# Fitting a nanobody to YfnB, mutation by mutation

An arginine stands out on one helix of YfnB, a bacterial HAD-hydrolase. Its long side chain offers both a surface to lean on and a charged tip for hydrogen bonding. The starting nanobody surrounded it with a leucine, a lysine and a tyrosine from two of its binding loops, or CDRs.

Target sequence: MPAIRLVLLDAGGTLTVGVPPREERLRRACEHFGLAPVPDFATAREGLRAVERFFIAAAQEGQMLDRETVREAVQTMLRAMGVFGKLDDPALLWDFVETQYETETLMDGAVETLTVLRRQGYRLAIASNAPPTYTQRLNALGLTDLVDAIFLSDVVGYAKPDPRFFRFILEQMEVVPDETVHVGNSFWHDVIGAQRAGIVPVFFDWREVLPDCPCPRITALAQLPSLLVTLAP

Starting nanobody: EVQLVESGGGLVQAGGSLGLSCSASGLTIRYKDMGWYRQAPGKQREFVARIDSRGIPDYADTVKGRFTISRDNAKNTVYLQMNSLKPEDTAVYYCSSQDPYYERYWGQGTLVTVSS

Predicted starting complex, target first:
Amino acid sequence: MPAIRLVLLDAGGTLTVGVPPREERLRRACEHFGLAPVPDFATAREGLRAVERFFIAAAQEGQMLDRETVREAVQTMLRAMGVFGKLDDPALLWDFVETQYETETLMDGAVETLTVLRRQGYRLAIASNAPPTYTQRLNALGLTDLVDAIFLSDVVGYAKPDPRFFRFILEQMEVVPDETVHVGNSFWHDVIGAQRAGIVPVFFDWREVLPDCPCPRITALAQLPSLLVTLAP
Amino acid sequence: EVQLVESGGGLVQAGGSLGLSCSASGLTIRYKDMGWYRQAPGKQREFVARIDSRGIPDYADTVKGRFTISRDNAKNTVYLQMNSLKPEDTAVYYCSSQDPYYERYWGQGTLVTVSS
Repeated sequence: MPAIRLVLLDAGGTLTVGVPPREERLRRACEHFGLAPVPDFATAREGLRAVERFFIAAAQEGQMLDRETVREAVQTMLRAMGVFGKLDDPALLWDFVETQYETETLMDGAVETLTVLRRQGYRLAIASNAPPTYTQRLNALGLTDLVDAIFLSDVVGYAKPDPRFFRFILEQMEVVPDETVHVGNSFWHDVIGAQRAGIVPVFFDWREVLPDCPCPRITALAQLPSLLVTLAP
Repeated sequence: EVQLVESGGGLVQAGGSLGLSCSASGLTIRYKDMGWYRQAPGKQREFVARIDSRGIPDYADTVKGRFTISRDNAKNTVYLQMNSLKPEDTAVYYCSSQDPYYERYWGQGTLVTVSS
């Protein structure tokens, strides 16, 4: 087995995170939609863990994360939090959580981890489902200078989990699947997507919801350099 | 059932203008990012424009200054105003919901033909 040469990393939820955090946005969503009781931060965190477990289970069964799946996931989350109230469309609550952030910031350990990996001789690329203009956000966060390439789905013409997205990257970077790792926080887009292309996935399970993960797993970005050493022959 | 239905396509001479609309049903667009894409014969589908839930637009370089995306959340509709059209703008135009966690919803498309 050849040594790992290329590390692909997702951006949103992996190298970056929305501000305020999803816990606070979920609390604000509950207030906005008139749901009660409004969860405290710890309860919101448990709700987000419940929805993440739901999404992982759906992805493992090969289900797309369509709007009906999201409605079911939100209902599961609300029950886990003990939050009640009338929602015409539960998926609107999730839409609010996902879109009503003010800005993005770097995920803990992102700069340090990329710096360590670069010193260890890995080539680094960002691989994100995003429009071309997302490059401006990545540059503003200083990520453009820390990687060798950036691949955005709307520039490439395919999106995760379509294996053609990853195959394009492999061709451009002149590597083979066995030399490549893809790190991301979405089981459907990042883990299933990488597997479809024969690339070794690394699941970034920072919410710690999948201790029995069937693929390589980290719970903090700082764990990635050590994990990559274990994946090498 | 989620449906995105595009309308307003047609034949137009180069230099002309055309307005497209995308009506959503089974999906409320208020808190979603929405977008327009296009696919010319024999080419991959390409990004044209997006508009976030707050109404802030982004455009492909090839259409900046000529196209304007907008949204009307009360009508659950997204618009694309296309001015100064070129033969290179000939394509099927698709409306899409932009969501990193969902599979994207796509319309059936509306054909725009720009004659020279």

Nothing here was measured; all structures and outcomes are computed predictions. Residues are numbered sequentially along each chain, without an antibody numbering scheme. Each candidate was made from the baseline, meaning the best design up to that point.

## 1. Tyr31Gln/Lys32Asn

In CDR1, Tyr31 lay against the target's Phe33, Asp95 and Phe96, hydrogen-bonded to His32 and made a backbone hydrogen bond with Thr99. Its neighbor Lys32 formed a salt bridge with target Asp95, close to the positive charge of Arg67.

With both mutations in place, the binder was predicted to fall far short of the baseline. No reliable binding pose emerged. Losing the aromatic packing, the salt bridge or both could have been responsible.

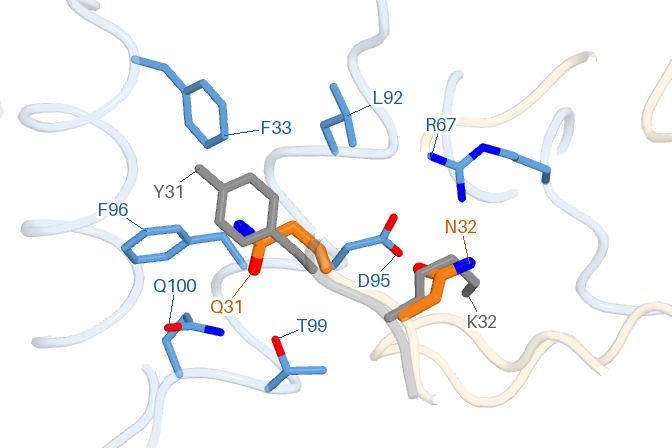
Tyr31Gln/Lys32Asn laid onto the earlier pose, with old side chains gray, new ones orange and target residues, including Phe33, Asp95 and Phe96, blue. Here and below, any dashes link polar atoms that lie close in one sampled model; the text follows the consensus of the predictions, so the two can differ.

## 2. Asp33Ser

The binder's Asp33, also in CDR1, only grazed target Thr99. For Asp33Ser, the model expected binding to fall.

Serine made no lasting contact, although binder Tyr31 gained packing against target Gln100. These contacts do not explain the loss.

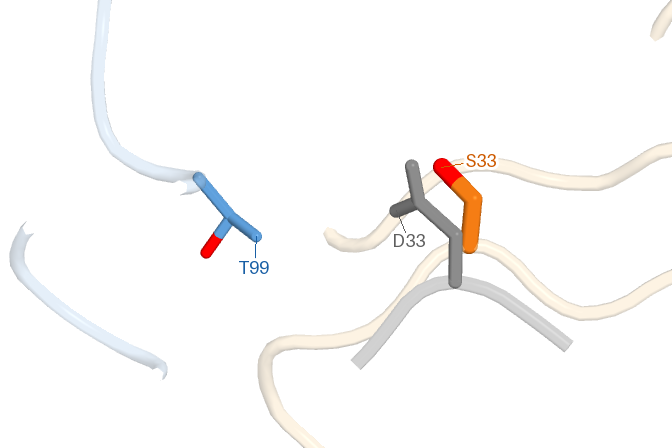
Asp33Ser beside target Thr99.

## 3. Arg104Asp

Arg104 in CDR3 formed a salt bridge with target Asp154, and this mutation reversed its charge. Predicted affinity declined steeply from the baseline.

The model could no longer place the binder with confidence. The starting design may have depended on that bridge, and a second acid near Asp154 could have added repulsion.

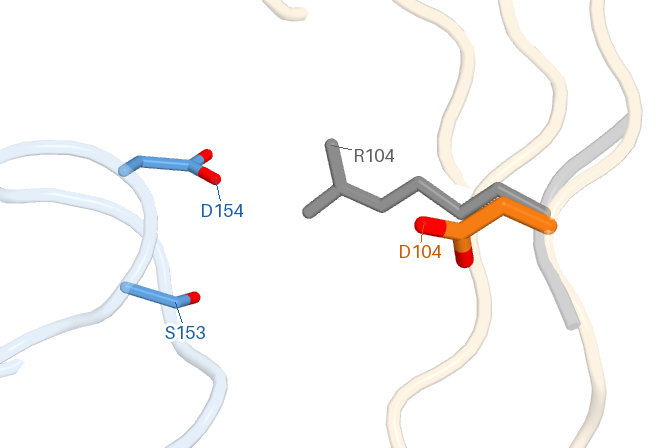
Arg104Asp with target Ser153 and Asp154.

## 4. Arg54Ile/Arg104Ile

Isoleucine replaced both CDR2's Arg54, which brushed the target's Tyr101, and Arg104, the partner of target Asp154. With this pair in place, the modelled binder underperformed the baseline by a wide margin.

Again there was no dependable pose. That fits a need for the salt bridge in this design, though position 54 may have contributed. The starting nanobody remained the baseline.

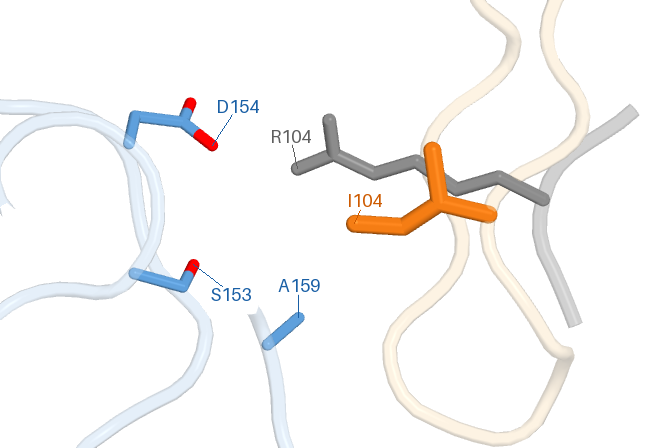
Arg104Ile with target Ser153, Asp154 and Ala159.

## 5. Ser53Ala/Arg54Lys

In CDR2, Ser53 hydrogen-bonded to target Gln100, while Arg54 hardly reached target Tyr101. For Ser53Ala/Arg54Lys, the model expected binding to rise, and this became the baseline.

Ala53 rested against target Thr99, and Lys54 hydrogen-bonded to the backbone of target Tyr101. A methyl group can pack against threonine, and lysine's amine suits a backbone carbonyl, so either mutation could have helped.

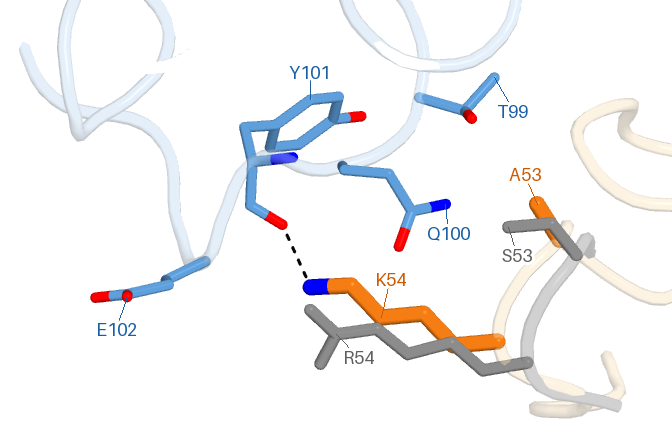
Ser53Ala/Arg54Lys along target Thr99, Gln100, Tyr101 and Glu102.

## 6. Pro100Asp

Pro100 in CDR3 made a backbone hydrogen bond with target His189. The affinity prediction for Pro100Asp was an improvement over the baseline, and the mutation was kept.

Asp100 only skimmed target Asn129 and His189. Elsewhere, binder Tyr31 gained packing against target Gln100, while binder Asp58 lost its hydrogen bond to Thr133. The contacts offer no clear cause, but removing proline's rigid ring may have let the loop settle differently.

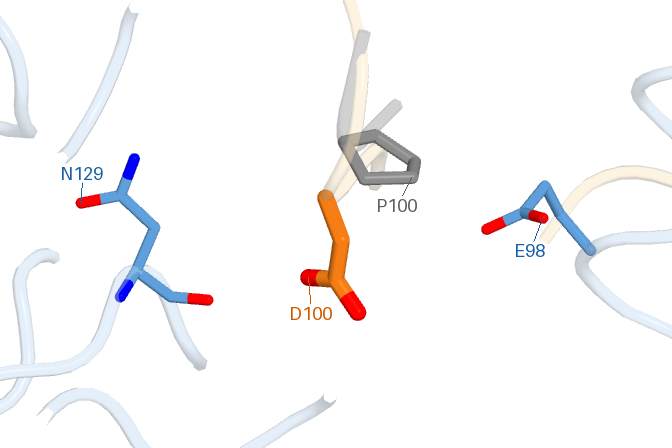
Pro100Asp with target Glu98 and Asn129.

## 7. Tyr101Ala/Tyr105Phe

The binder's Tyr101 lay against target Phe55 and Trp94, and its Tyr105 hydrogen-bonded to the backbone of target Arg67. With both CDR3 mutations in place, the binder appeared to match the baseline in predicted binding, and neither was kept.

Ala101 scarcely reached target His189, while Phe105 leaned on Arg67 without the hydrogen bond. Binder Tyr102 picked up contact with Trp94, perhaps compensating for the missing ring.

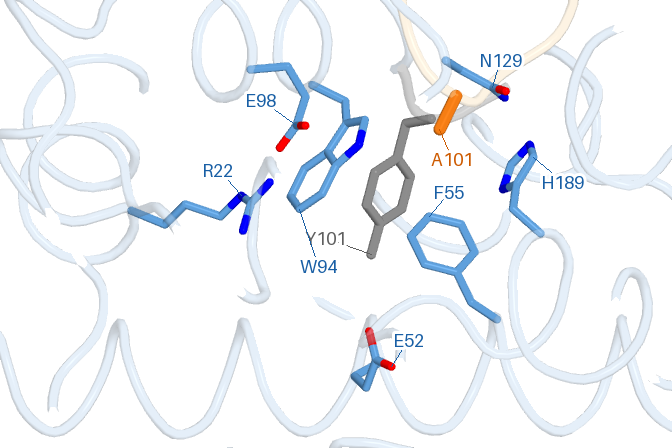
Tyr101Ala with target residues including Arg22, Phe55, Trp94 and His189.

## 8. Asp99Ser/Arg104Asp

Asp99 in CDR3 sat near another negative charge, target Asp95, while Arg104 still paired with target Asp154. For Asp99Ser/Arg104Asp, the model expected stronger binding, and both mutations were carried forward.

Ser99 lightly touched target Met64 and His189, and Asp104 had no steady partner. In the framework, Gln44 gained packing against target Tyr158 and Phe47 against Asp154, while CDR2's Asp58 regained its bond to Thr133.

Arg104Asp alone had been very damaging in the starting design. Relief of the repulsion at position 99, the mutations adopted since, or both may have made the salt bridge dispensable. This does not show that Asp104 itself helped.

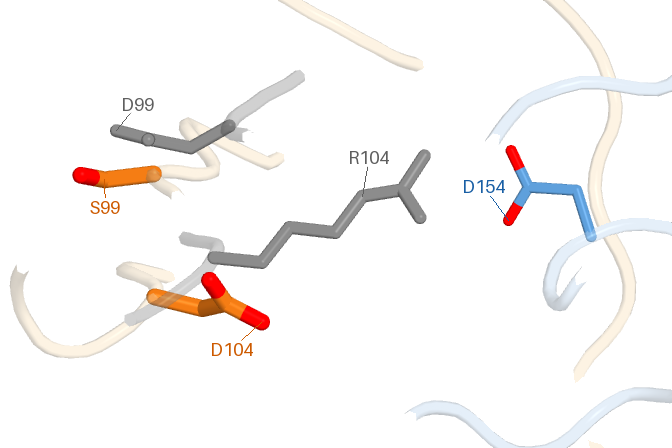
Asp99Ser/Arg104Asp with target Asp154.

## 9. Gly26Thr/Tyr31Arg

Gly26 in CDR1 made only glancing contact with target Arg67. Tyr31 kept its original partners and now also touched target Leu92 and Gln100. Computed affinity for this pair dropped far below the baseline.

No convincing pose was found. Arginine probably suited the largely nonpolar surroundings of position 31 poorly, but replacing a flexible glycine could also have strained the loop.

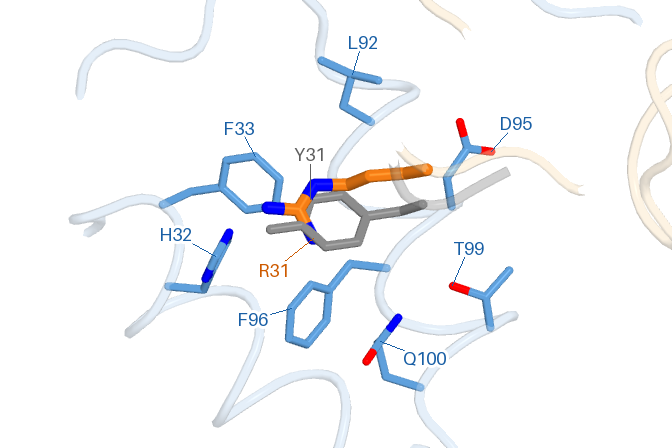
Tyr31Arg among target residues including His32, Phe33, Leu92 and Phe96.

## 10. Ala53Ser/Asp100Pro

This candidate restored two starting residues. Ala53 had been resting on target Thr99, and Asp100 lay near the like charge of target Glu98. With both reversions in place, the binder was predicted to underperform the baseline.

Ser53 recovered its hydrogen bond to target Gln100, and Pro100 its backbone bond to His189, but binder Tyr102 lost its bond to Arg67. The recovered bonds may have come at the expense of fit elsewhere, consistent with candidates 5 and 6.

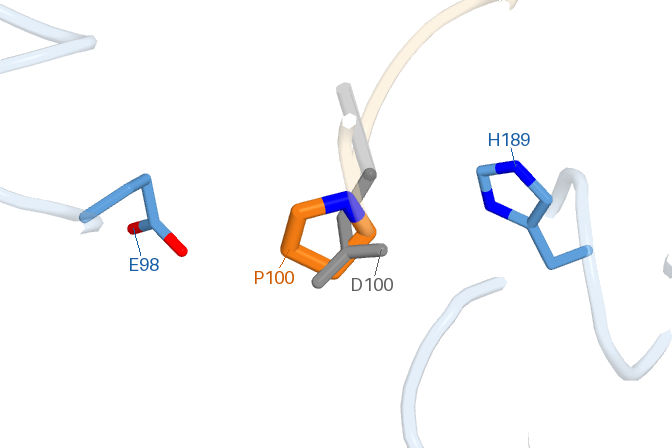
Asp100Pro with target Glu98 and His189.

## 11. Leu27Gly/Tyr105Trp

The binder's Leu27 and Tyr105 both pressed against target Arg67, and Tyr105 also hydrogen-bonded to its backbone. For Leu27Gly/Tyr105Trp, the model expected binding to weaken.

Gly27 made no stable contact, and Trp105 kept the packing without the bond. Since phenylalanine had also lacked that bond in candidate 7 at no net cost, the missing leucine or tryptophan's bulk seems a likelier cause.

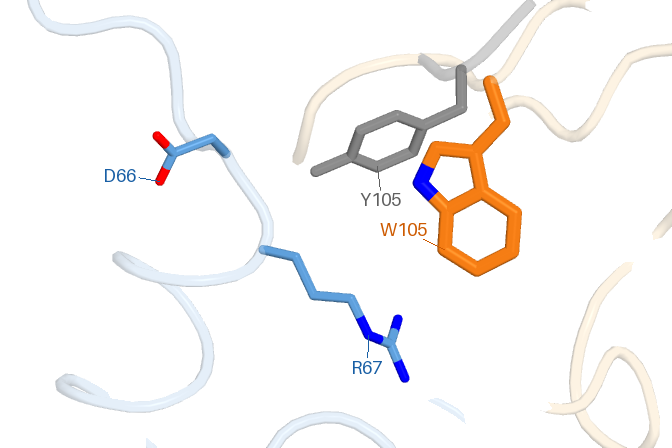
Tyr105Trp beside target Asp66 and Arg67.

## 12. Arg50Leu/Tyr102Asp

Arg50 in CDR2 lay against target Pro131. Tyr102 in CDR3 nestled among target Leu65, Asp66, Arg67, Val70 and Asp95, hydrogen-bonding to Arg67 and Asp95. Predicted affinity showed no real departure from the baseline, which stayed in place.

Leu50 hardly reached Pro131. Asp102 formed a salt bridge with Arg67 but sat near Asp95, which lost its bridge to binder Lys32 and gained a hydrogen bond from binder Tyr101. Gains and losses may have roughly cancelled.

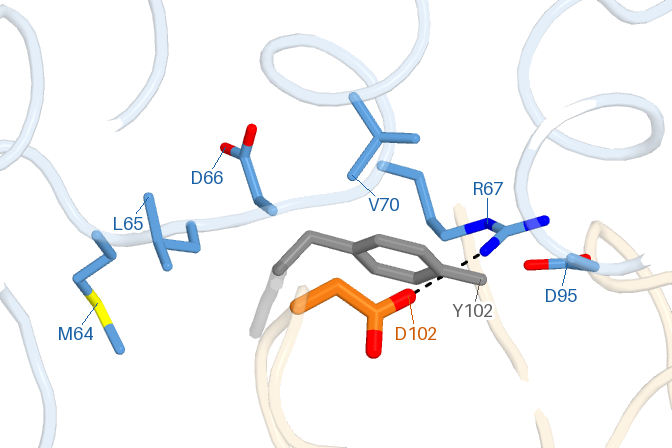
Tyr102Asp with target residues including Leu65, Arg67, Val70 and Asp95.

## 13. Tyr31Thr/Tyr105Lys

Two binder tyrosines changed: Tyr31, seated against target Phe33 and Phe96, and Tyr105, which held target Arg67. With Tyr31Thr/Tyr105Lys in place, the modelled binder fared far worse than the baseline.

Its position on the target became uncertain. Threonine was probably too short to replace the ring, and lysine may have been repelled by Arg67, but the two effects cannot be separated.

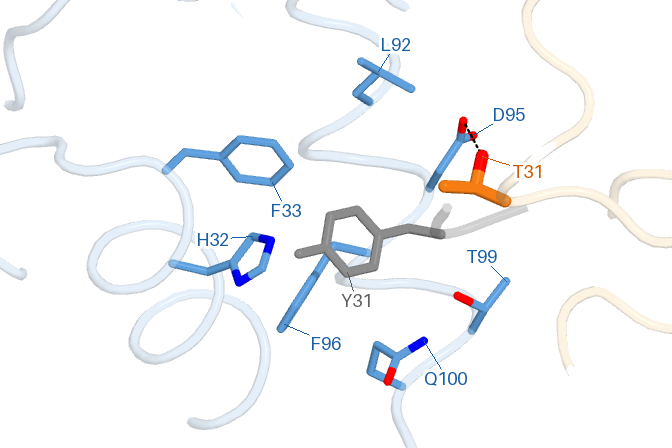
Tyr31Thr with target residues including His32, Phe33, Asp95 and Phe96.

## 14. Tyr31Leu

Here Tyr31 changed alone, giving up the aromatic side chain that packed against target Phe33 and Phe96 and hydrogen-bonded to His32. For Tyr31Leu, the model expected binding to fall.

Leucine kept the same packing partners and the backbone bond with target Thr99, but lost the bond to His32. Nonpolar bulk therefore seemed enough to hold the pose, with tyrosine's ring and hydroxyl likely adding to the fit.

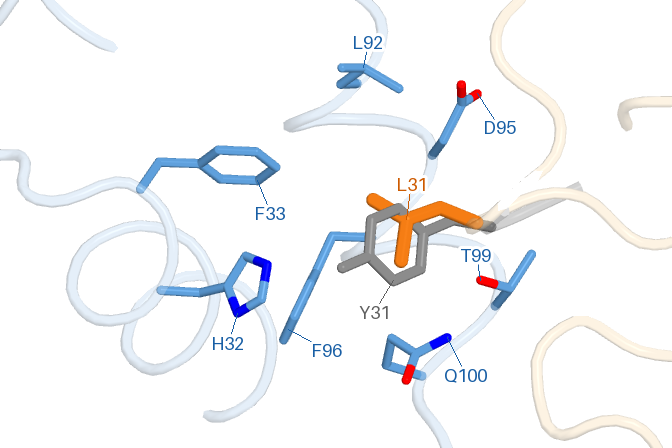
Tyr31Leu amid target residues including His32, Phe33, Phe96 and Thr99.

## 15. Glu103Pro

Glu103 in CDR3 shared a backbone-to-backbone hydrogen bond with target Leu65 and lay against Asp66 despite their like charges. Computed affinity for Glu103Pro declined from the baseline.

Pro103 touched Leu65 without that bond, and binder Tyr105 lost its packing against Arg67. Proline has no backbone amide hydrogen to donate, a loss that plausibly outweighed a new salt bridge between binder Asp100 and target Arg22.

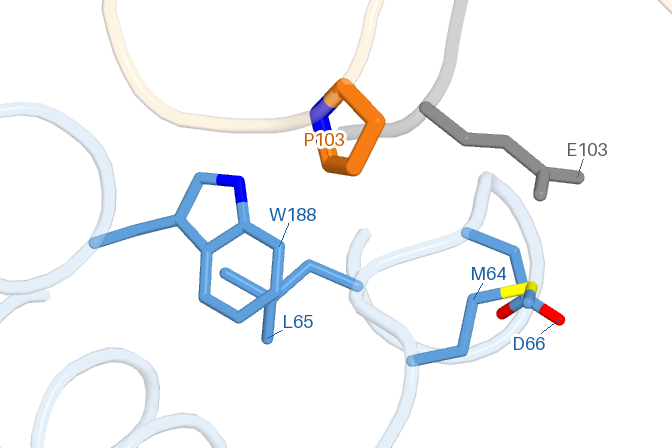
Glu103Pro with target Met64, Leu65, Asp66 and Trp188.

## 16. Ser99Lys

The binder's Ser99 had only faint contact with target Met64 and His189. With Ser99Lys in place, the binder was predicted to trail far behind the baseline.

Lysine approached target Asp95 and Glu98 without forming a salt bridge. Binder Tyr31 lost packing against Leu92 and Gln100, and binder Tyr101 traded its hydrogen bond to Arg22 for one to Glu52. A long side chain with an unpaired charge may have disturbed the surrounding fit.

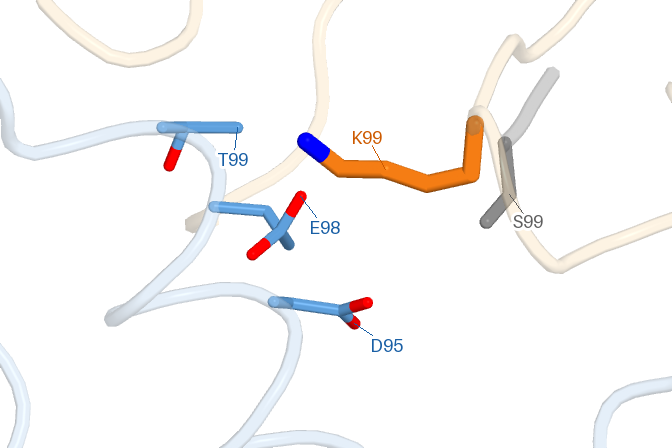
Ser99Lys near target Asp95, Glu98 and Thr99.

## What YfnB wants from a binder

The best design was candidate 8, carrying Ser53Ala/Arg54Lys/Asp99Ser/Pro100Asp/Arg104Asp. Its predicted binding was far better than the starting nanobody's, and its interface was modelled with confidence.

Final sequence: EVQLVESGGGLVQAGGSLGLSCSASGLTIRYKDMGWYRQAPGKQREFVARIDAKGIPDYADTVKGRFTISRDNAKNTVYLQMNSLKPEDTAVYYCSSQSDYYEDYWGQGTLVTVSS

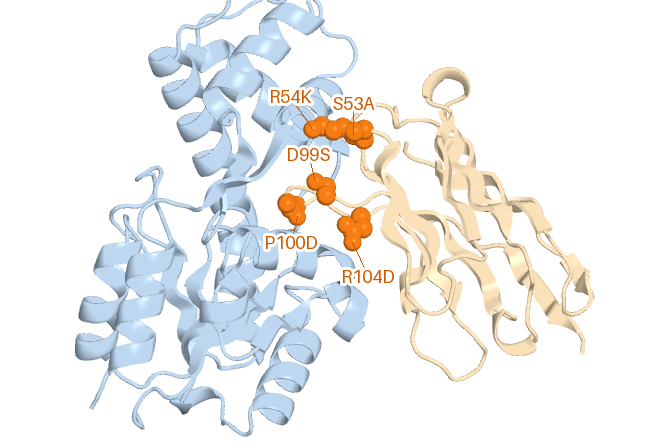
The whole final complex, with the target pale blue, the binder pale orange and side chains that differ from the start as orange spheres.

The predictions favor tyrosine at binder position 31, where it can both pack against target Phe33 and Phe96 and hydrogen-bond to His32. Around target Arg67 and Asp95, the binder's Leu27, Lys32, Tyr102 and Tyr105 supplied packing and polar partners, although some paired replacements involving positions 101, 102 and 105 were tolerated. Framework residues Tyr37, Gln44 and Phe47 extended the interface toward target Pro131, Asp154 and Tyr158, but were never varied.

In CDR3, the predictions favor a small neutral residue at 99, aspartate over proline at 100, and a residue at 103 whose backbone can bond to target Leu65. They also favor keeping Asp33 in CDR1 and pairing Ala53 with Lys54 in CDR2. They argue against lysine at 99, proline at 103 and giving up the tyrosine at 31. Removing Arg104 calls for care, since it was tolerated only in a later design that also carried Ser99.